# Side chains at the interface: a minibinder for putative endonuclease I

The target, a putative endonuclease I or one domain of it: MMSQTSKSTLEERVQLNLDKRGVVYEYEPCKLPYVVERNYVPDLKIGDMYIEIKGYFRQDAQRKMRSIKEQHPELDIRFLFQKNSSTVQGAKRRKDGTKMTCAEWAERHGFIYAEEIIPDEWLN

The starting design, a helical minibinder of 68 residues: SPDAGLSPAEQKRSKQERLHAYVQRQIERGGLSEPDFRILFYAAKNHGAPETEEMVLAALAEHRRRNQ

The site had two neighboring parts. Binder helix 1 lay along an acidic stretch of the target, from Glu70 through the Pro73–Asp76 loop, and reached Arg78 and Trp122. Binder helix 2 crossed target Glu107 and Arg108 at the end of a helix, the Gly110–Ile112 loop, and Tyr113 on a strand.

All structures and binding outcomes here came from prediction, not measurement. Each candidate was built from, and compared with, the best design so far, called the template.

## 1. D36M

With D36M in place, the binder was predicted to fall far short of the template. Binder Asp36, on helix 2, had only grazed target Ile112. Methionine might have suited that hydrophobic neighbor, but the candidate could not be placed reliably, and so faint an original contact left the loss unexplained.

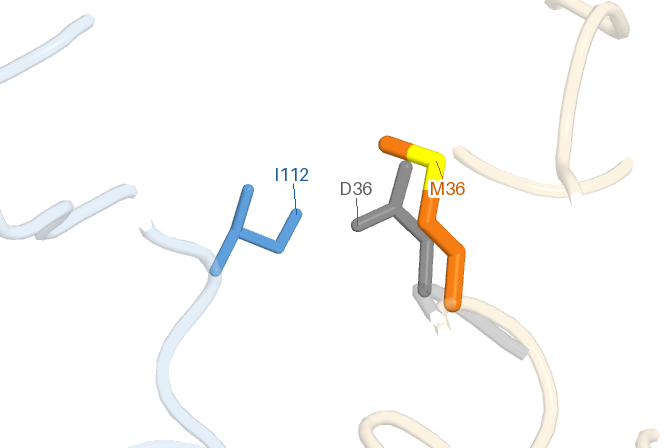
D36M beside target Ile112, with the old side chain gray, the new one orange and target residues blue. Each close-up shows one of several predicted models, with close polar atoms joined by dashes; the text goes by what most predictions agree on, which may be fewer bonds.

## 2. R18N

In the R18N variant, the modelled interaction was greatly weakened. Binder Arg18, on helix 1, had rested against target Glu74 and formed a salt bridge with it. Asparagine is shorter and uncharged, and no dependable binding position emerged, suggesting that this template relied on the charge pair.

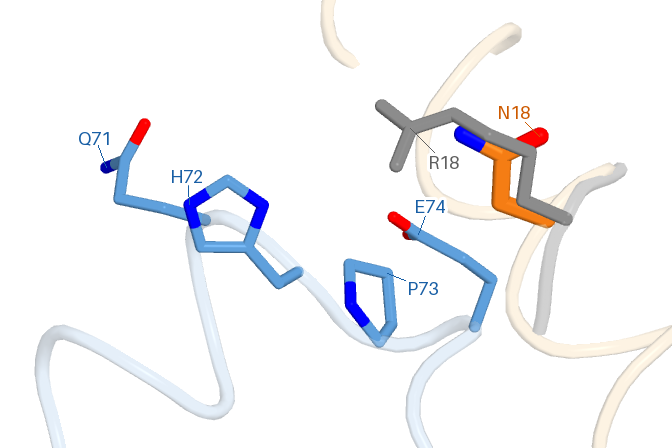
R18N beside target Gln71, His72, Pro73 and Glu74.

## 3. R18N/Y22F

Consider R18N/Y22F, which badly hurt predicted binding. Besides losing the arginine, the binder lost the hydroxyl of Tyr22, which had lain across target Glu74, Leu75 and Asp76. The placement was again uncertain. Since R18N alone had been very costly, little could be learned about phenylalanine.

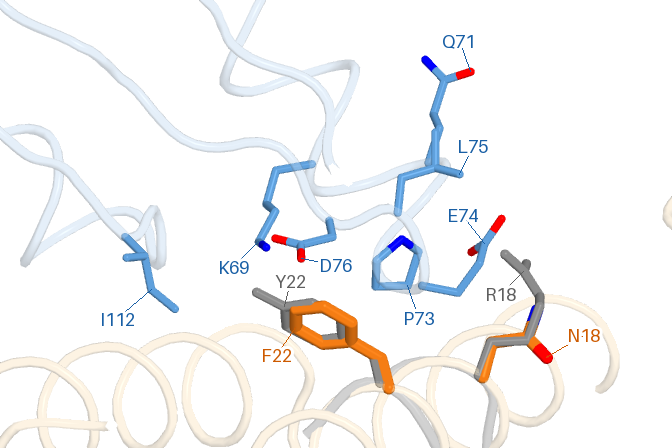
R18N/Y22F with the target loop from Pro73 to Asp76.

## 4. P35Q

The interaction made by the P35Q variant gained predicted strength over the template. Binder Pro35, on helix 2, had made no lasting target contact. Glutamine lay against target Tyr113 and hydrogen-bonded to it, so its reach and polar amide probably supplied a new foothold. This candidate became the template.

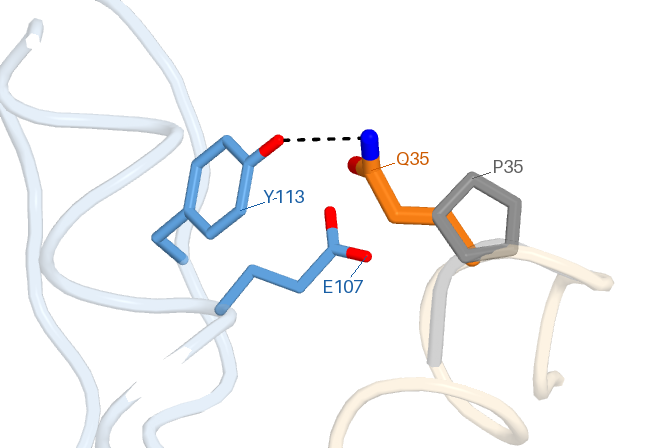
P35Q near target Glu107 and Tyr113.

## 5. R18T

Variant R18T behaved in the model as a severely compromised binder, with no trustworthy position on the target. Threonine cannot reproduce the salt bridge from binder Arg18 to target Glu74, and its branched side chain is a poor helix former. Either could have contributed.

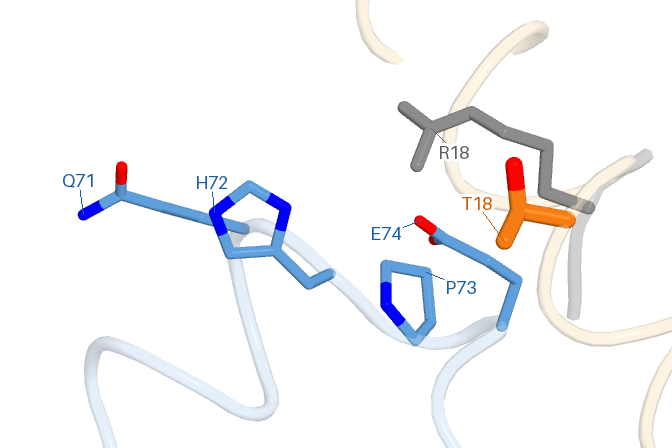
R18T laid onto the earlier design's pose, beside target Gln71 through Glu74.

## 6. R18N/Y42N

With R18N/Y42N in place, the binder was predicted roughly to match the template. Binder Asn18 still touched target Glu74, without a salt bridge, and the bridge from binder Lys15 to target Glu70 also disappeared. On helix 2, Tyr42 had leaned on target Glu107 and Arg108, whereas Asn42 hydrogen-bonded to the Glu107 backbone.

Arg18 was therefore not indispensable. Asn42, the inherited Gln35, or both may have compensated. Neither change was carried forward.

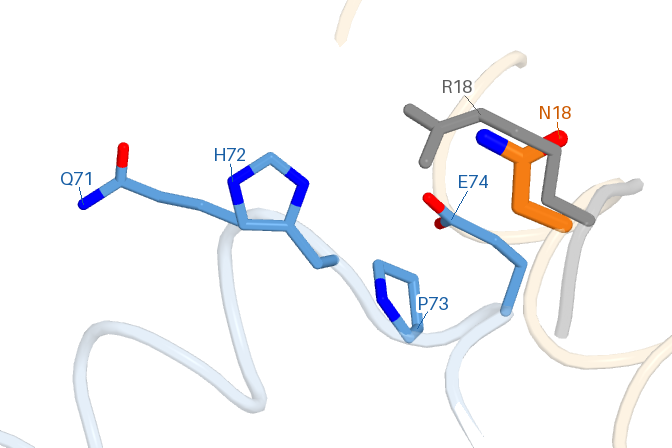
The R18N change of this pair, beside target Pro73 and Glu74.

## 7. R18P/Y42F

In the R18P/Y42F variant, the predicted interaction was sharply weakened, and the binder found no convincing placement. Proline removed the charge facing target Glu74 and may have distorted helix 1, since it lacks a backbone amide hydrogen. Phenylalanine preserved the ring that had met target Glu107 and Arg108, but its own effect was not isolated.

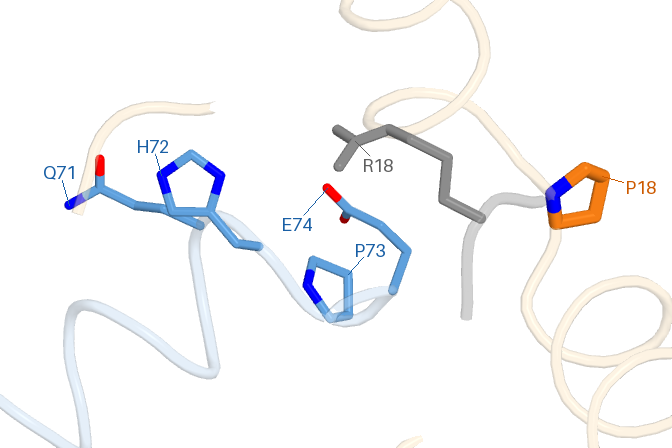
R18P laid onto the earlier design's pose, near target Gln71 through Glu74.

## 8. Q26R/R29W

Next came Q26R/R29W, which did great harm to predicted binding. On helix 1, binder Gln26 had hydrogen-bonded to target Arg78, and Arg26 instead set a positive charge beside it. Binder Arg29, though itself near Arg78, had formed a salt bridge with target Asp76 and a hydrogen bond to the Trp122 backbone. Trp29 merely rested on target Asn124.

Repulsion and lost polar partners plausibly outweighed hydrogen bonds gained elsewhere, though the two changes could not be separated.

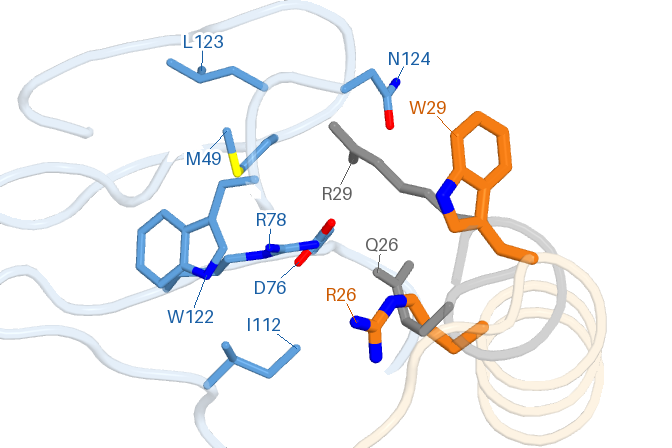
Q26R/R29W among target Asp76, Arg78, Trp122 and Asn124.

## 9. K15A/R18Y

The interaction made by the K15A/R18Y variant lost much of the template's predicted strength. Binder Lys15 had paired with target Glu70 and touched Pro73, while Arg18 had paired with Glu74. Neither replacement is charged, and the binding arrangement became uncertain. Lost charge pairing may have contributed, although candidate 6 had managed without these bridges.

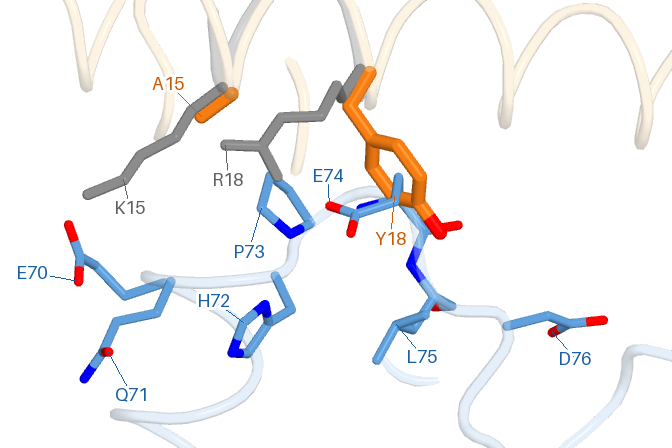
K15A/R18Y laid onto the earlier design's pose, along target Glu70 through Asp76.

## 10. S1N/I39S

Variant S1N/I39S behaved as a greatly improved binder in the prediction. Binder position 1, in a loop, made no steady contact before or after. On helix 2, Ile39 had touched target Glu107 and the stretch from Gly110 to Tyr113. Ser39 touched just Phe111 and Ile112, but hydrogen-bonded to the Phe111 backbone.

Elsewhere, binder Gln35 gained a hydrogen bond to the target Tyr113 backbone, binder Asp36 settled against target Ile112, and binder Tyr22 hydrogen-bonded to target Asp76. A smaller side chain may have let the helix seat more closely, though this pair alone could not assign credit. Both changes entered the template.

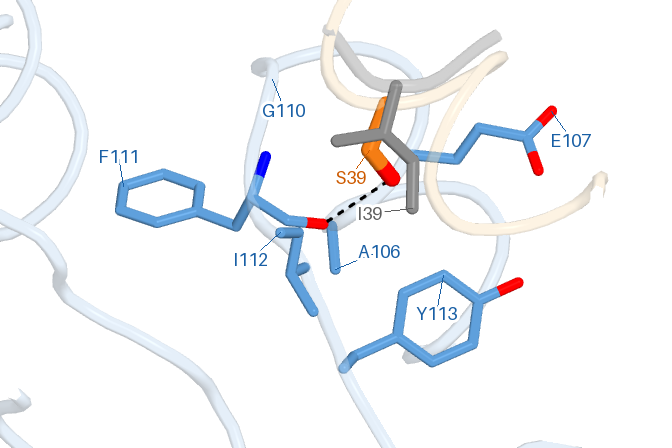
I39S against target Glu107 and Gly110 through Tyr113.

## 11. R18M/R29L

With R18M/R29L in place, the binder was expected to underperform the template by a wide margin, and its position was unresolved. Both replacements suit a helix, but neither can form the salt bridges that the binder's arginines had made with target Glu74 and Asp76. Hydrophobic side chains seemed a poor match for this acidic loop.

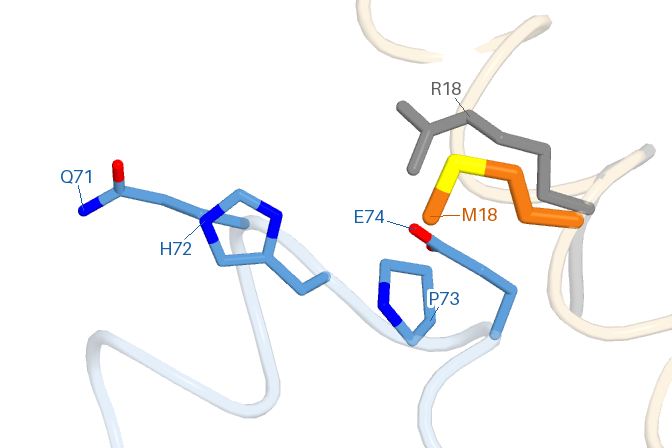
R18M laid onto the earlier design's pose, near target Pro73 and Glu74.

## 12. R29W/S39L

In the R29W/S39L variant, the computed interaction was greatly weakened, with no reliable placement. Tryptophan removed the charge that binder Arg29 had offered target Asp76. Leucine replaced the Ser39 hydroxyl, which had bonded to the target Phe111 backbone, with nonpolar bulk. Either change could have been responsible.

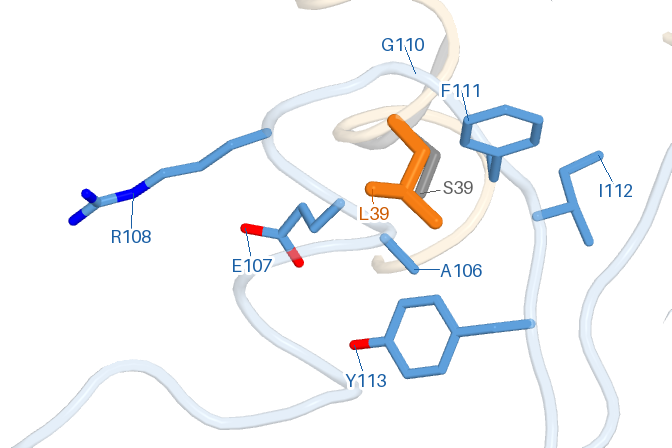
S39L laid onto the earlier design's pose, facing target Gly110, Phe111 and Ile112.

## 13. L19E/Q35I

Consider L19E/Q35I, which severely hurt predicted binding. Binder Glu19 touched target Pro73 as leucine had, but brought a negative charge to an acidic region. Binder Ile35 stayed against target Tyr113 but lost glutamine's hydrogen bonds to its side chain and backbone.

Despite some new contacts, binder Lys15 also lost its bridge to target Glu70, and binder Arg25 its bond to the target Glu74 backbone. Both helices were disturbed, so neither change could be singled out.

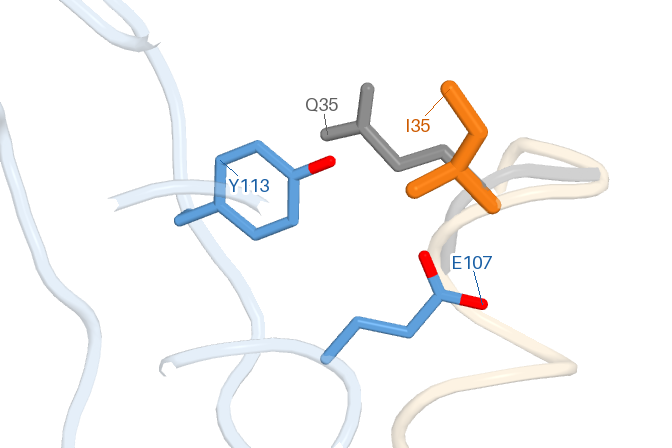
The Q35I change of this pair, near target Glu107 and Tyr113.

## 14. S39I

The interaction made by the S39I variant lost a great deal of predicted strength against the template. Isoleucine regained its broad contact from target Glu107 to Tyr113 but gave up the bond to the Phe111 backbone. The contacts that binder Tyr22, Gln35 and Asp36 had gained in candidate 10 vanished too.

Because Asn1 remained, this reversal isolated position 39 and pointed to serine as the source of the earlier gain. Touching more target residues had not meant a better fit.

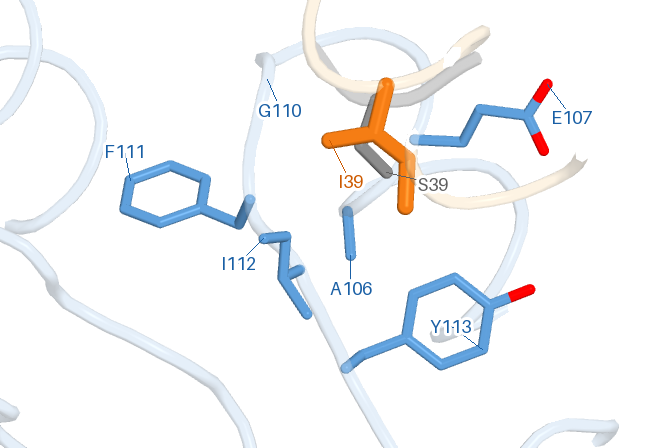
S39I facing target Glu107 and Gly110 through Tyr113.

## 15. L19V

Variant L19V behaved in the model as a binder about equivalent to the template. Valine kept the contact that binder Leu19 had made with target Pro73, suggesting that a smaller hydrophobic group sufficed. Binder Arg18 gained contacts with target Pro73 and the Gln71 backbone, while binder Tyr22 lost its hydrogen bond to target Asp76. The template kept leucine.

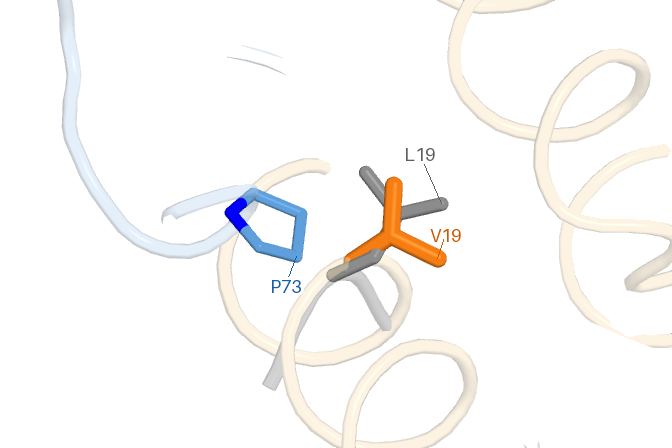
L19V beside target Pro73.

## 16. Y22F/H47F

With Y22F/H47F in place, the binder's predicted strength about matched the template's. Binder Phe22 still covered target Glu74, Leu75 and Asp76, without tyrosine's hydrogen bond. On helix 2, binder His47 had touched target Pro73 and bonded to the Glu70 backbone, whereas Phe47 lay against Lys69, Glu70 and Pro73. Ring contact apparently sufficed, or the extra packing offset the lost bonds. Neither change was kept.

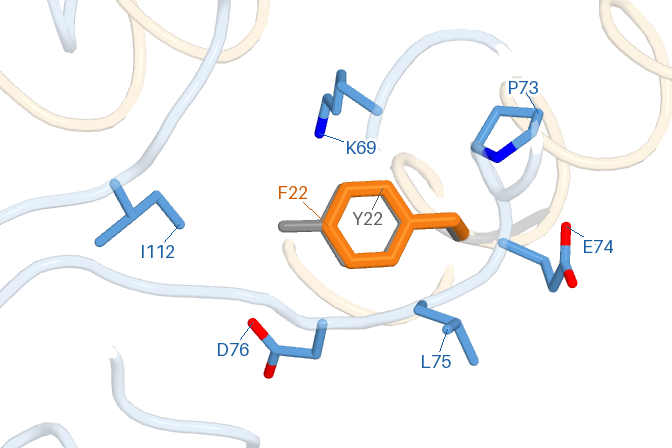
The Y22F change of this pair, over target Glu74, Leu75 and Asp76.

## 17. F41Y/H63F

In the F41Y/H63F variant, the predicted interaction was essentially preserved. Neither binder position 41, on helix 2, nor position 63, on helix 3, had a persistent target contact before or after, which probably explained the indifference. The template stayed as it was.

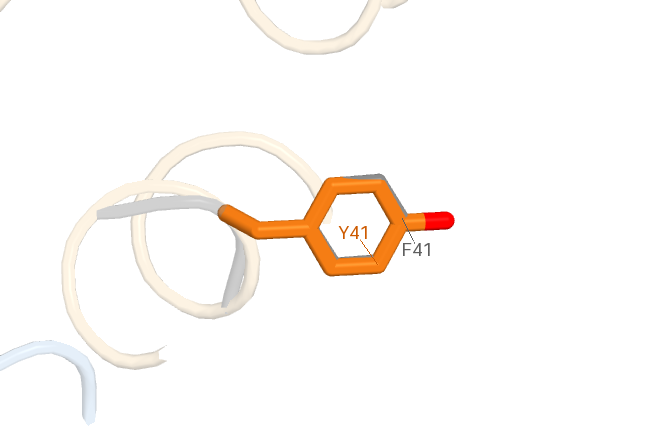
F41Y, with no target residue close enough to be drawn.

## 18. S39Y

Now take S39Y, which hurt predicted binding heavily and left the binder without a credible placement. Tyrosine has a hydroxyl, but at the far end of a large ring, where it could hardly reproduce the bond from binder Ser39 to the target Phe111 backbone. Together with the isoleucine and leucine variants, this suggested little room for bulk.

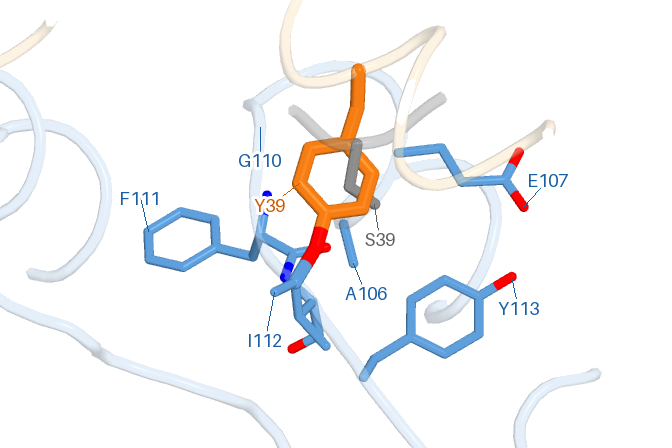
S39Y near target Gly110, Phe111, Ile112 and Tyr113.

## What this target wants from a binder

The best design was candidate 10, carrying S1N/P35Q/I39S. It was predicted to bind far better than the starting design, with a confidently modelled interface.

Its sequence: NPDAGLSPAEQKRSKQERLHAYVQRQIERGGLSEQDFRSLFYAAKNHGAPETEEMVLAALAEHRRRNQ

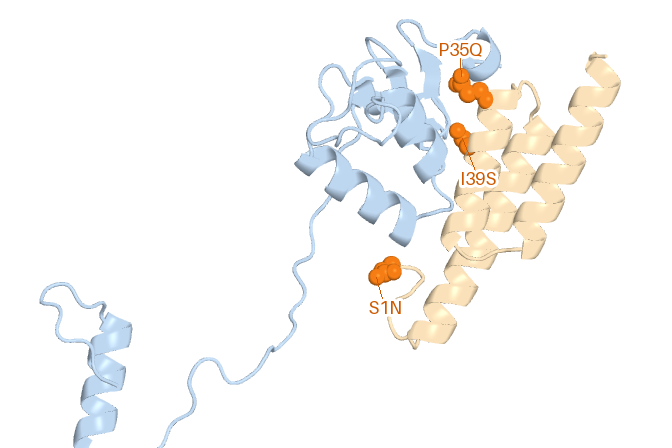
The whole final complex, with the target pale blue, the binder pale orange and side chains that differ from the start as orange spheres.

On binder helix 2, the predictions favored a small polar side chain at 39, serine, bonding to the target Phe111 backbone, and glutamine at 35, bonding to Tyr113. These were the best-supported gains. Binder Asp36 lay against target Ile112 and was better retained than replaced by methionine. Binder Arg38, paired with target Glu107, and Asn46, bonded to the target Arg108 backbone, also contributed contacts but were never varied.

On helix 1, the predictions favored positive charges facing the acidic stretch: binder Lys15, Arg18 and Arg29 opposite target Glu70, Glu74 and Asp76. Only Arg18 was tested alone, and even it could be spared in one combination. Leucine or valine at 19 suited target Pro73, and every well-scoring design had an aromatic ring at 22 and neutral glutamine at 26.

Above all, the predictions argued against bulk at 39. Less certainly, because the changes came in pairs, they disfavored proline at 18, an acid at 19, a positive charge at 26, and hydrophobic replacements at 29 or 35.